# Antibody Fv variants against an MmcQ/YjbR family protein

The starting design was an antibody Fv, with heavy and light variable domains, modelled against an MmcQ/YjbR family DNA-binding protein from a Candidatus Bathyarchaeota archaeon. Every structure and binding outcome described here was computed, not measured.

Target sequence: MKTTTKKAKLIKIDPRFERVAADYTGDPSVKRGRMFSSENVLSVNGKIFAMLNKGRFVLKLPKERVDQLVSQRLGLNWGPGPRRLMKEWVAIESTKPSWVELAREAYEFVKEPRS

Starting design: VH: DVQLQESGPSLVKPSQTLSLTCSVTGDSVSSGYWSWIRKFPGNRLEYMGYVYYAGVTYYNPSLKSRISITRDTSKNQYYLDLNSVTTEDTATYYCANKDFAYWGQGTLVTVSA VL: DIVLTQSPATLSVTPGNSVSLSCRASQSVEAHLHWYQQKSHESPRLLIKFASILESGIPSRFSGSGSGTDFTLSINSVETEDFGMYFCQQDLSRPYTFGGGTKLEIK

Predicted complex (target, then binder):
């Protein structure tokens, strides 16, 4: 449990992530919150689809799409710890892919029911 | 202001390929999702599919391998090809952006011998 | 496929009266349900997005409610330009689907 602290008066704003988040301000199923020591988590229907985690743009995408991004050297498999890499999560390490478009892919993937 | 307009033939013979163009102004087809929808006689609407970022597509399984949606970013257009048509493909065809806020005017395509 | 069932199929109303149109989904679509109006010889026009959010430029006499499987479009004090077809549409799950429509006509 994290105690309340006043050290977070100045939160760094990433303009690229702000542009991503702006696409969802009219979508009541999307919530913006905090997780993993990040002020920048986007969820749809209670499920995280995108976040800014330690300066990296992290997304949930289908395994095949994650593998594609990794094989193209555009991202790395991501997980909550080094021994828990997830097959449907990727951290984007390149400036080449559009964050806005990748987030839309993730939103569409995550919002769909999984059986 | 985004505008979409369908163009193509109004009559296609059975077994041929139905080919339509959507011309887009006010936005770029190189970003976002660009869709085709059709309305059958009797007011039934069917979502056909989309083309998305980098040319990624989704097609309604009801159309199987008959459908192809492509785009030309230099012309700011995207296209529908529907192969092996039958009279059951007679419908008004619409192009639309993904959230369906902007629709073309629709074009009636009749499939008849 | 998620089936959307609209009722009634036809609704006759005198201008000035209020009406409600029903859309029921075969499984939950959460709030990913949108309403369209289509008048004769026109394209569909988005009225309500995400079940209850009025699209810009749409008169405030239109409103939407519901979530999950049961949704309602309400028109308070129907005006003569409101007659036509009304469709619900879900985009939670592919393939995206439309309801069969409700025809709103003058009594």

Numbering runs sequentially along each chain rather than following an antibody scheme. Binder residues are marked heavy or light, and unmarked residues belong to the target.

The heavy chain sat against an acidic helix. The backbone of heavy G32 hydrogen-bonded to E101, heavy Y52 lay against E105, and heavy Y33 and heavy K98 met E108. The light chain covered the end of that helix and nearby loops: light H32 and light D91 reached K111, light R94 paired with E112, and light L92 rested on P113. Light E30 and light H32 met N45, while light F50 and light I53 covered P28.

Each variant was built on the current lead, initially the starting design, and compared with it.

## Heavy K98H and light E30N

Heavy K98, in CDR-H3, formed a salt bridge with E108 but lay near the like charge of K111. Light E30, in CDR-L1, rested against N45. Substituting both was predicted to be beneficial, and the variant became the current lead.

Heavy H98 packed against E108 and hydrogen-bonded to it, while light N30 only grazed N45. A mostly uncharged histidine may satisfy the glutamate without repelling K111, though the two substitutions were not tested separately.

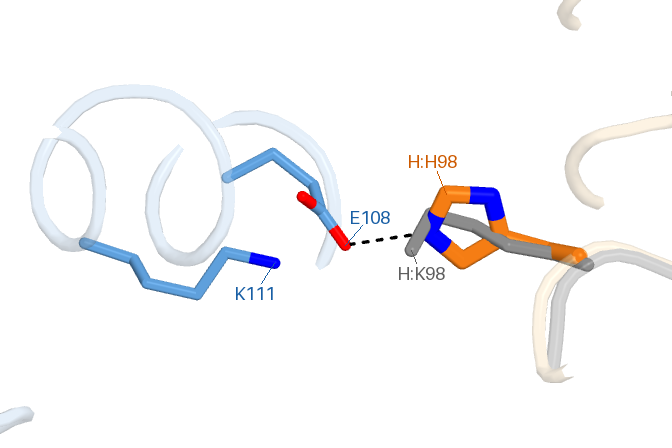
Heavy K98H beside E108 and K111, with the old side chain in gray, the new one in orange and target residues in blue. Each close-up shows one of several predicted models, with close polar atoms joined by dashes; the description keeps to bonds found in a majority of the models.

## Light H32Y and light F50D

Light H32 hydrogen-bonded to N45, and light F50, in CDR-L2, covered D27 and P28. The pair gave a large predicted loss and was dropped.

The variant could not be placed reliably on the target, so its contacts were unknown. Aspartate would remove a ring from the proline and put negative charge near D27, and tyrosine may have been too large for the histidine's place.

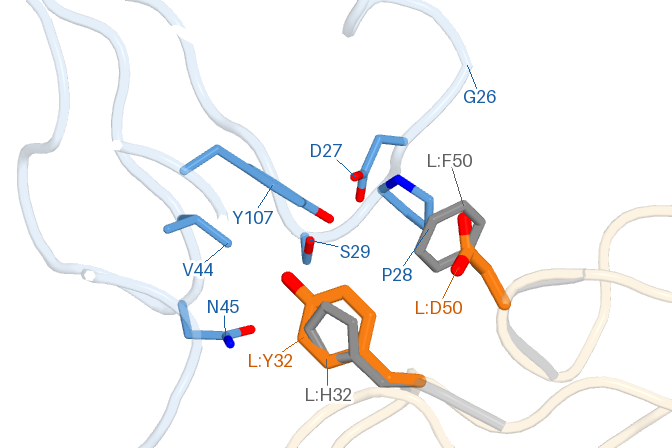
Light H32Y and light F50D, laid onto the earlier design's pose, near D27, P28 and N45.

## Light D91L

Light D91, in CDR-L3, made a backbone hydrogen bond with K111. Leucine here was predicted to be strongly deleterious, and the lead was unchanged.

No dependable pose emerged. A backbone bond does not itself require aspartate, so the side chain probably contributed something more, perhaps negative charge near the lysine or support for the loop's shape.

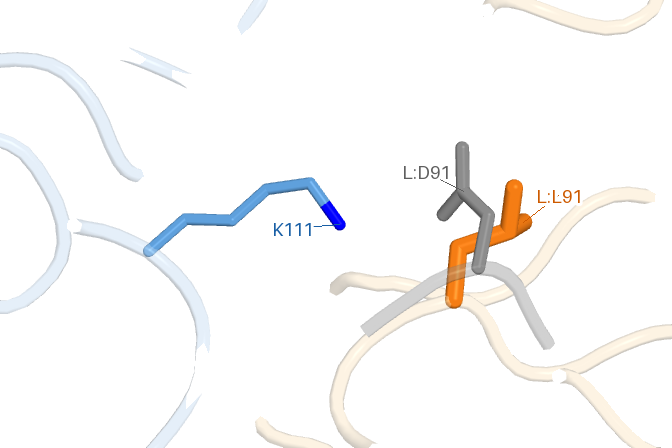
Light D91L beside K111.

## Heavy S31R and heavy Y33W

In CDR-H1, heavy S31 skimmed E101 and heavy Y33 lay against R104 and E108. These substitutions produced a predicted gain and were carried forward.

Heavy R31 remained marginal, while heavy W33 packed on E105 and E108. Heavy Y52 traded a hydrogen bond to the E101 backbone for one to E105, and heavy Y53 gained both packing and a hydrogen bond at E105. The broader indole may have seated the heavy chain better on the helix, although arginine could also have helped near this acidic surface.

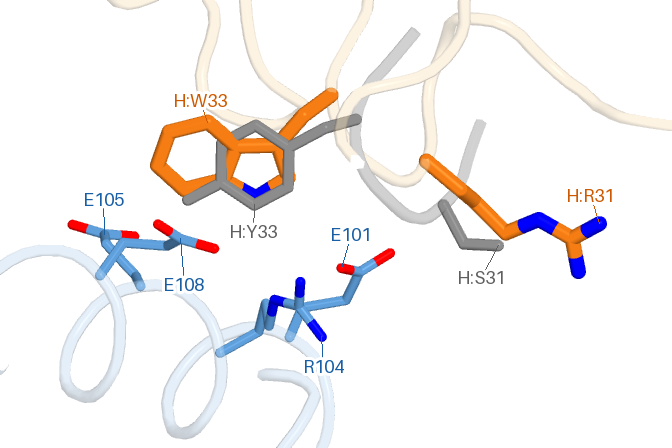
Heavy Y33W and heavy S31R with E101, R104, E105 and E108.

## Light N30L and light F50Y

Light N30 had little contact with N45, and light F50 lay over D27 and P28. A large loss was predicted for this variant, which was set aside.

Light L30 packed against N45, and light Y50 kept the ring's contacts while adding a hydrogen bond to D27. The interface looked richer, so the contacts did not explain the result.

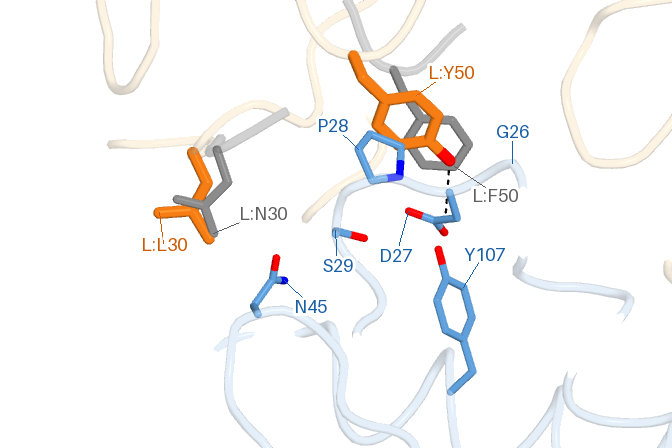
Light F50Y and light N30L near D27, P28 and N45.

## Heavy A101I and light A31V

Neither heavy A101, in CDR-H3, nor light A31, in CDR-L1, touched the target consistently. Enlarging both was predicted to be beneficial, giving a new lead.

Light V31 reached S29, while heavy I101 still made no lasting contact. The added packing or firmer support for the loops could have been responsible.

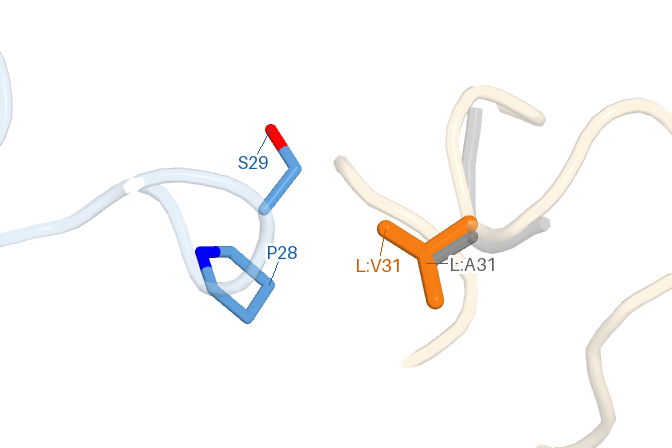
Light A31V beside P28 and S29.

## Heavy G32L

Heavy G32 hydrogen-bonded to E101 through its backbone. Introducing leucine brought a predicted loss, so glycine stayed.

Heavy L32 packed on E101 and R104, heavy R31 gained a salt bridge to E101, and heavy Y53 shifted from E101 to R65. However, the backbone bond disappeared, as did the bond from heavy H98 to E108. A side chain here probably disturbed the close fit that glycine allowed.

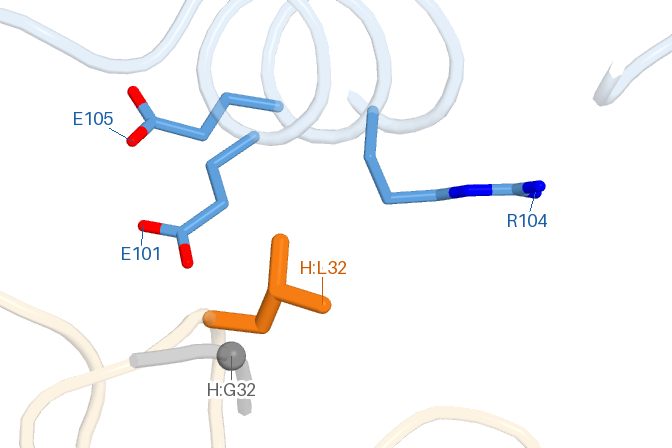
Heavy G32L, with the old binder laid onto the new pose, near E101, R104 and E105.

## Heavy G32N and light F50Y

This variant altered heavy G32, the backbone partner of E101, and light F50, which covered D27 and P28. It was predicted to be strongly deleterious and was discarded.

Heavy N32 only brushed R104 and lacked the bond to E101. Heavy W33 lost its packing on E105, and the hydrogen bonds from heavy Y52 to E105 and heavy H98 to E108 vanished. Light Y50 again bonded to D27. The disruption resembled that of heavy G32L, but the tyrosine had also appeared in a large predicted loss and may have shared the blame.

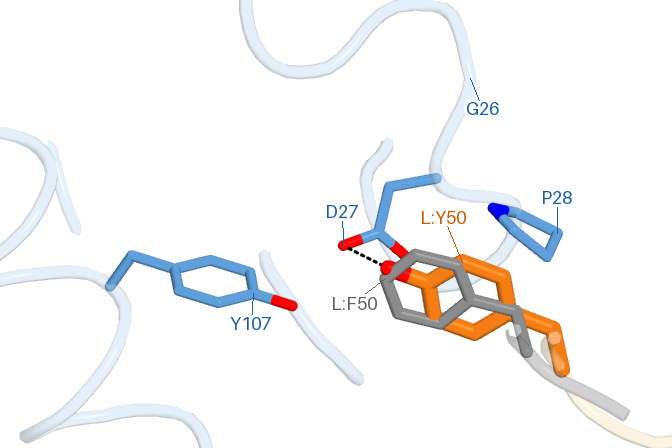
Light F50Y with G26, D27, P28 and Y107.

## Heavy Y52L and light S93L

Heavy Y52, in CDR-H2, packed against E105 and hydrogen-bonded to it, whereas light S93 scarcely reached E112. Placing leucine at both sites led to a predicted loss, and neither was kept.

Light L93 packed on E112 and P113, and light Y96 gained a hydrogen bond to E108. Heavy L52, however, had no consistent contact, heavy Y53 stopped packing on E105, and light V31 left S29. Uncovering E105 may have outweighed the additions.

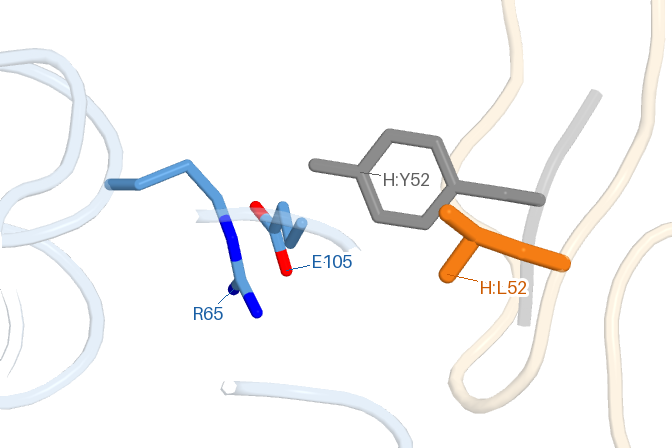
Heavy Y52L near R65 and E105.

## Light L92K

Light L92 lay against K111 and P113. The lysine substitution was rejected after a large predicted loss.

The model found no reliable placement for this variant. Lysine probably suited the site poorly because it exchanged a branched nonpolar contact for positive charge beside K111.

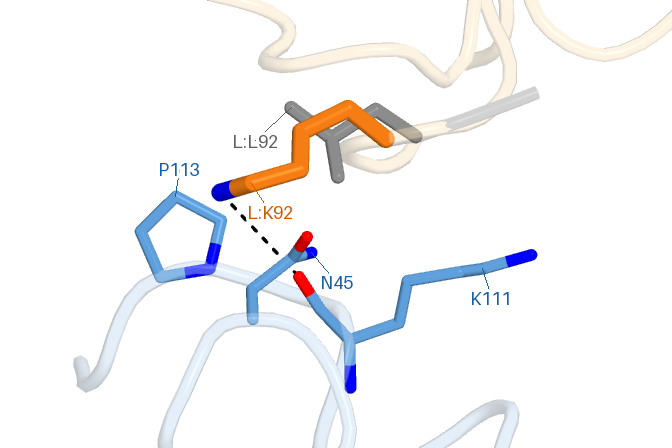
Light L92K among N45, K111 and P113.

## Heavy Y52I

Heavy Y52 supplied both packing and a hydrogen bond at E105. Isoleucine was predicted to be beneficial, and this variant took over as the current lead.

Heavy I52 kept the packing without the hydrogen bond, and light V31 lost contact with S29, so neither lost interaction appeared essential. Isoleucine branches closer to the backbone than leucine, which may have held it against E105 where leucine fell away. The contacts alone did not show why it surpassed tyrosine.

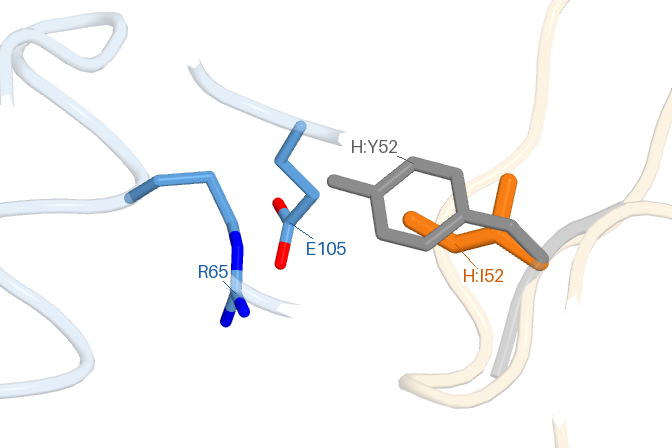
Heavy Y52I near R65 and E105.

## Light H32Y and light D91K

Light H32 bonded to N45 and packed on K111. In the current lead, light D91 made a salt bridge with K111 as well as its backbone bond. Changing both was predicted to be strongly deleterious, and the lead stood.

Light Y32 kept the histidine's contacts and added packing and a hydrogen bond at S29. Light K91 retained only the backbone bond. Reversing the charge beside K111 was a likely cause, consistent with light D91L, though the tyrosine could not be cleared.

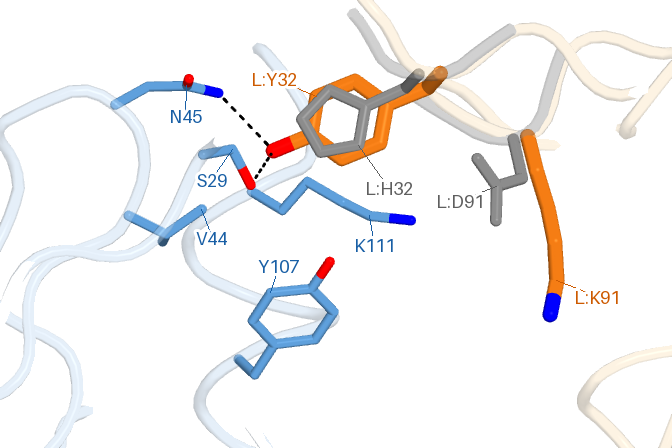
Light H32Y and light D91K with S29, N45 and K111.

## Heavy Y53F and light L92V

Heavy Y53 packed on E101 and E105 and hydrogen-bonded to the latter, while light L92 spanned K111 and P113. Trimming both gave a predicted loss and was not adopted.

Heavy F53 lay against E101 and L102 but left E105, and light V92 reached only P113. Light R94 lost its packing and backbone bond at E112, although light N30 gained packing on N45 and light Y96 a bond to E108. Both the hydroxyl and the leucine's reach may have mattered.

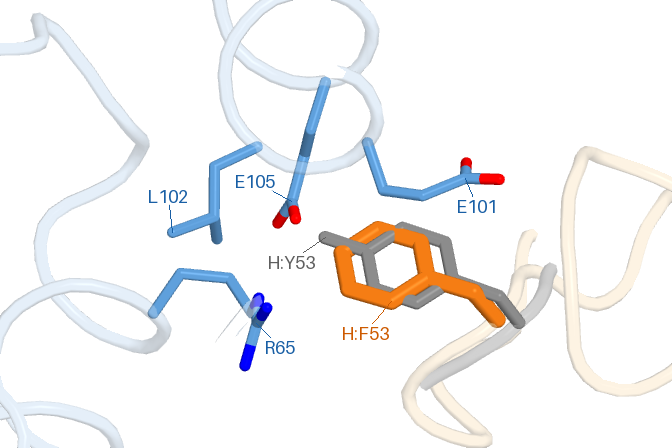
Heavy Y53F with R65, E101, L102 and E105.

## Heavy R31K

Heavy R31 made only glancing contact with E101. Lysine was predicted to be neutral, so arginine was retained.

Heavy K31 was just as peripheral, suggesting that the shape of the positive side chain mattered little here.

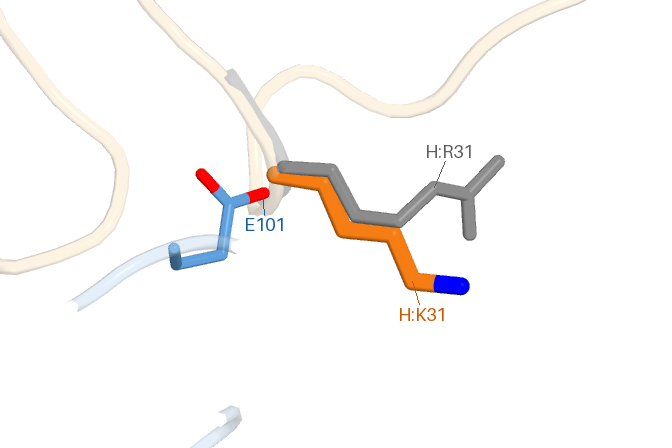
Heavy R31K beside E101.

## Heavy V56I

Heavy V56, in CDR-H2, just reached R65. Isoleucine made no appreciable predicted difference and was not carried forward.

Heavy I56 packed against R65, and heavy Y53 gained a hydrogen bond to it. Contacts with this arginine apparently added little, perhaps because it lay at the edge of the site.

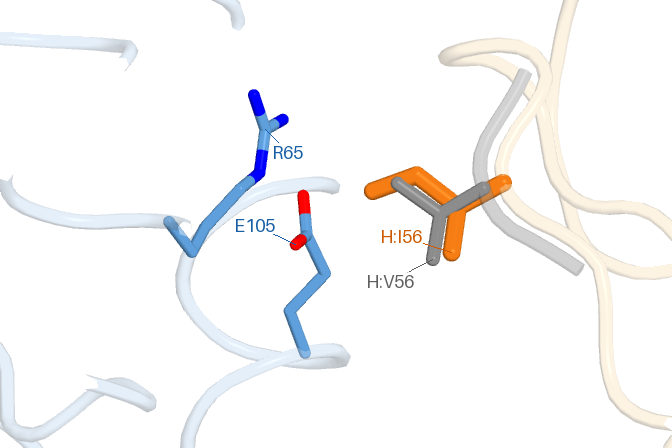
Heavy V56I near R65 and E105.

## Light H32Q and light F50R

Light H32 engaged N45 and K111, and light F50 covered D27 and P28. The double substitution was predicted to be deleterious, leaving the lead in place.

Light Q32 bonded to Y107 instead, and light R50 touched only D27. Light I53 also came off P28. Heavy V56 gained packing on R65 and heavy D99 a salt bridge with R104, but these probably could not offset the bare proline and the lost histidine contacts.

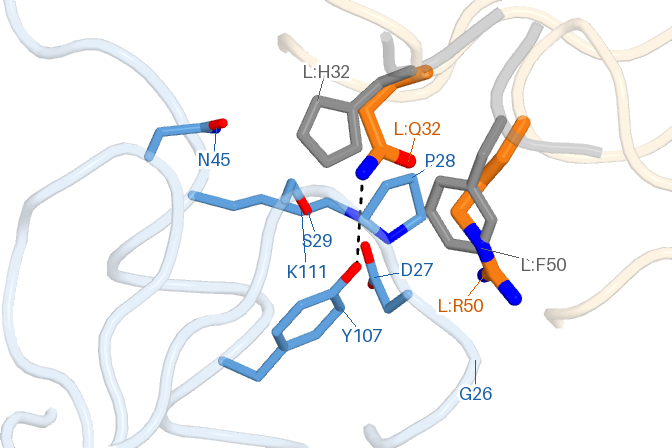
Light H32Q and light F50R with D27, P28, N45, Y107 and K111.

## Light D91L and light L92Y

Light D91 held K111 by a salt bridge and a backbone bond, and light L92 packed on K111 and P113. The result was a predicted loss, and both original residues stayed.

Light L91 kept the backbone bond alone, light Y92 touched only P113, and light S93 gained packing on P113. Weaker engagement of K111 was the likely cost, as with other substitutions at these positions.

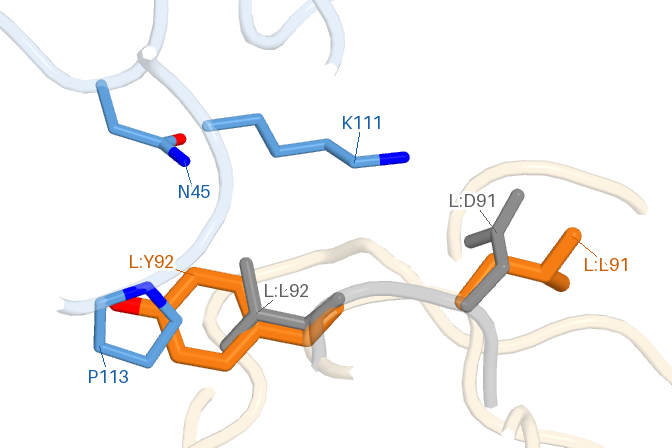
Light L92Y and light D91L near N45, K111 and P113.

## The best design overall

The lead established by heavy Y52I was the best design, with a confidently modelled interface and a large predicted gain over the start. It carried heavy S31R, Y33W, Y52I, K98H and A101I, together with light E30N and A31V.

Final design: VH: DVQLQESGPSLVKPSQTLSLTCSVTGDSVSRGWWSWIRKFPGNRLEYMGYVIYAGVTYYNPSLKSRISITRDTSKNQYYLDLNSVTTEDTATYYCANHDFIYWGQGTLVTVSA VL: DIVLTQSPATLSVTPGNSVSLSCRASQSVNVHLHWYQQKSHESPRLLIKFASILESGIPSRFSGSGSGTDFTLSINSVETEDFGMYFCQQDLSRPYTFGGGTKLEIK

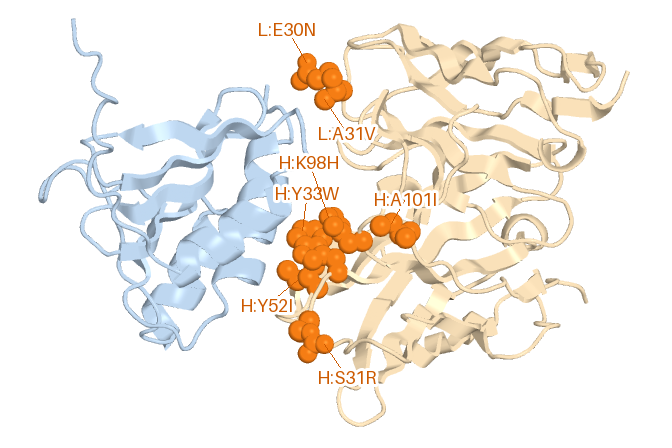
The whole final complex, with the target in pale blue, the binder in pale orange and side chains that differ from the start as orange spheres.

## What this target wants from a binder

Along the acidic helix, the predictions favored glycine at heavy 32 for its backbone bond to E101, and tryptophan at heavy 33 across R104, E105 and E108. They also favored isoleucine at heavy 52 and tyrosine at heavy 53 against E105, and histidine at heavy 98 for E108, between opposite target charges. Of these, only heavy G32 and heavy I52 were supported by single substitutions.

On the light chain, the predictions favored aspartate at light 91 to pair with K111 and leucine at light 92 to span K111 and P113. Light H32, at N45 and K111, and light F50, over D27 and P28, were best left alone, though both were changed only in pairs. Light I53 on P28, and light S93 and light R94 at E112, completed the modelled interface.

The predictions argued against a side chain at heavy 32, positive charge near K111, removing the aspartate at light 91, and uncovering E105 or P28. Heavy 31 and heavy 56 tolerated conservative substitutions. Extra contacts alone were a poor guide, since several variants added them and were still predicted to bind less well.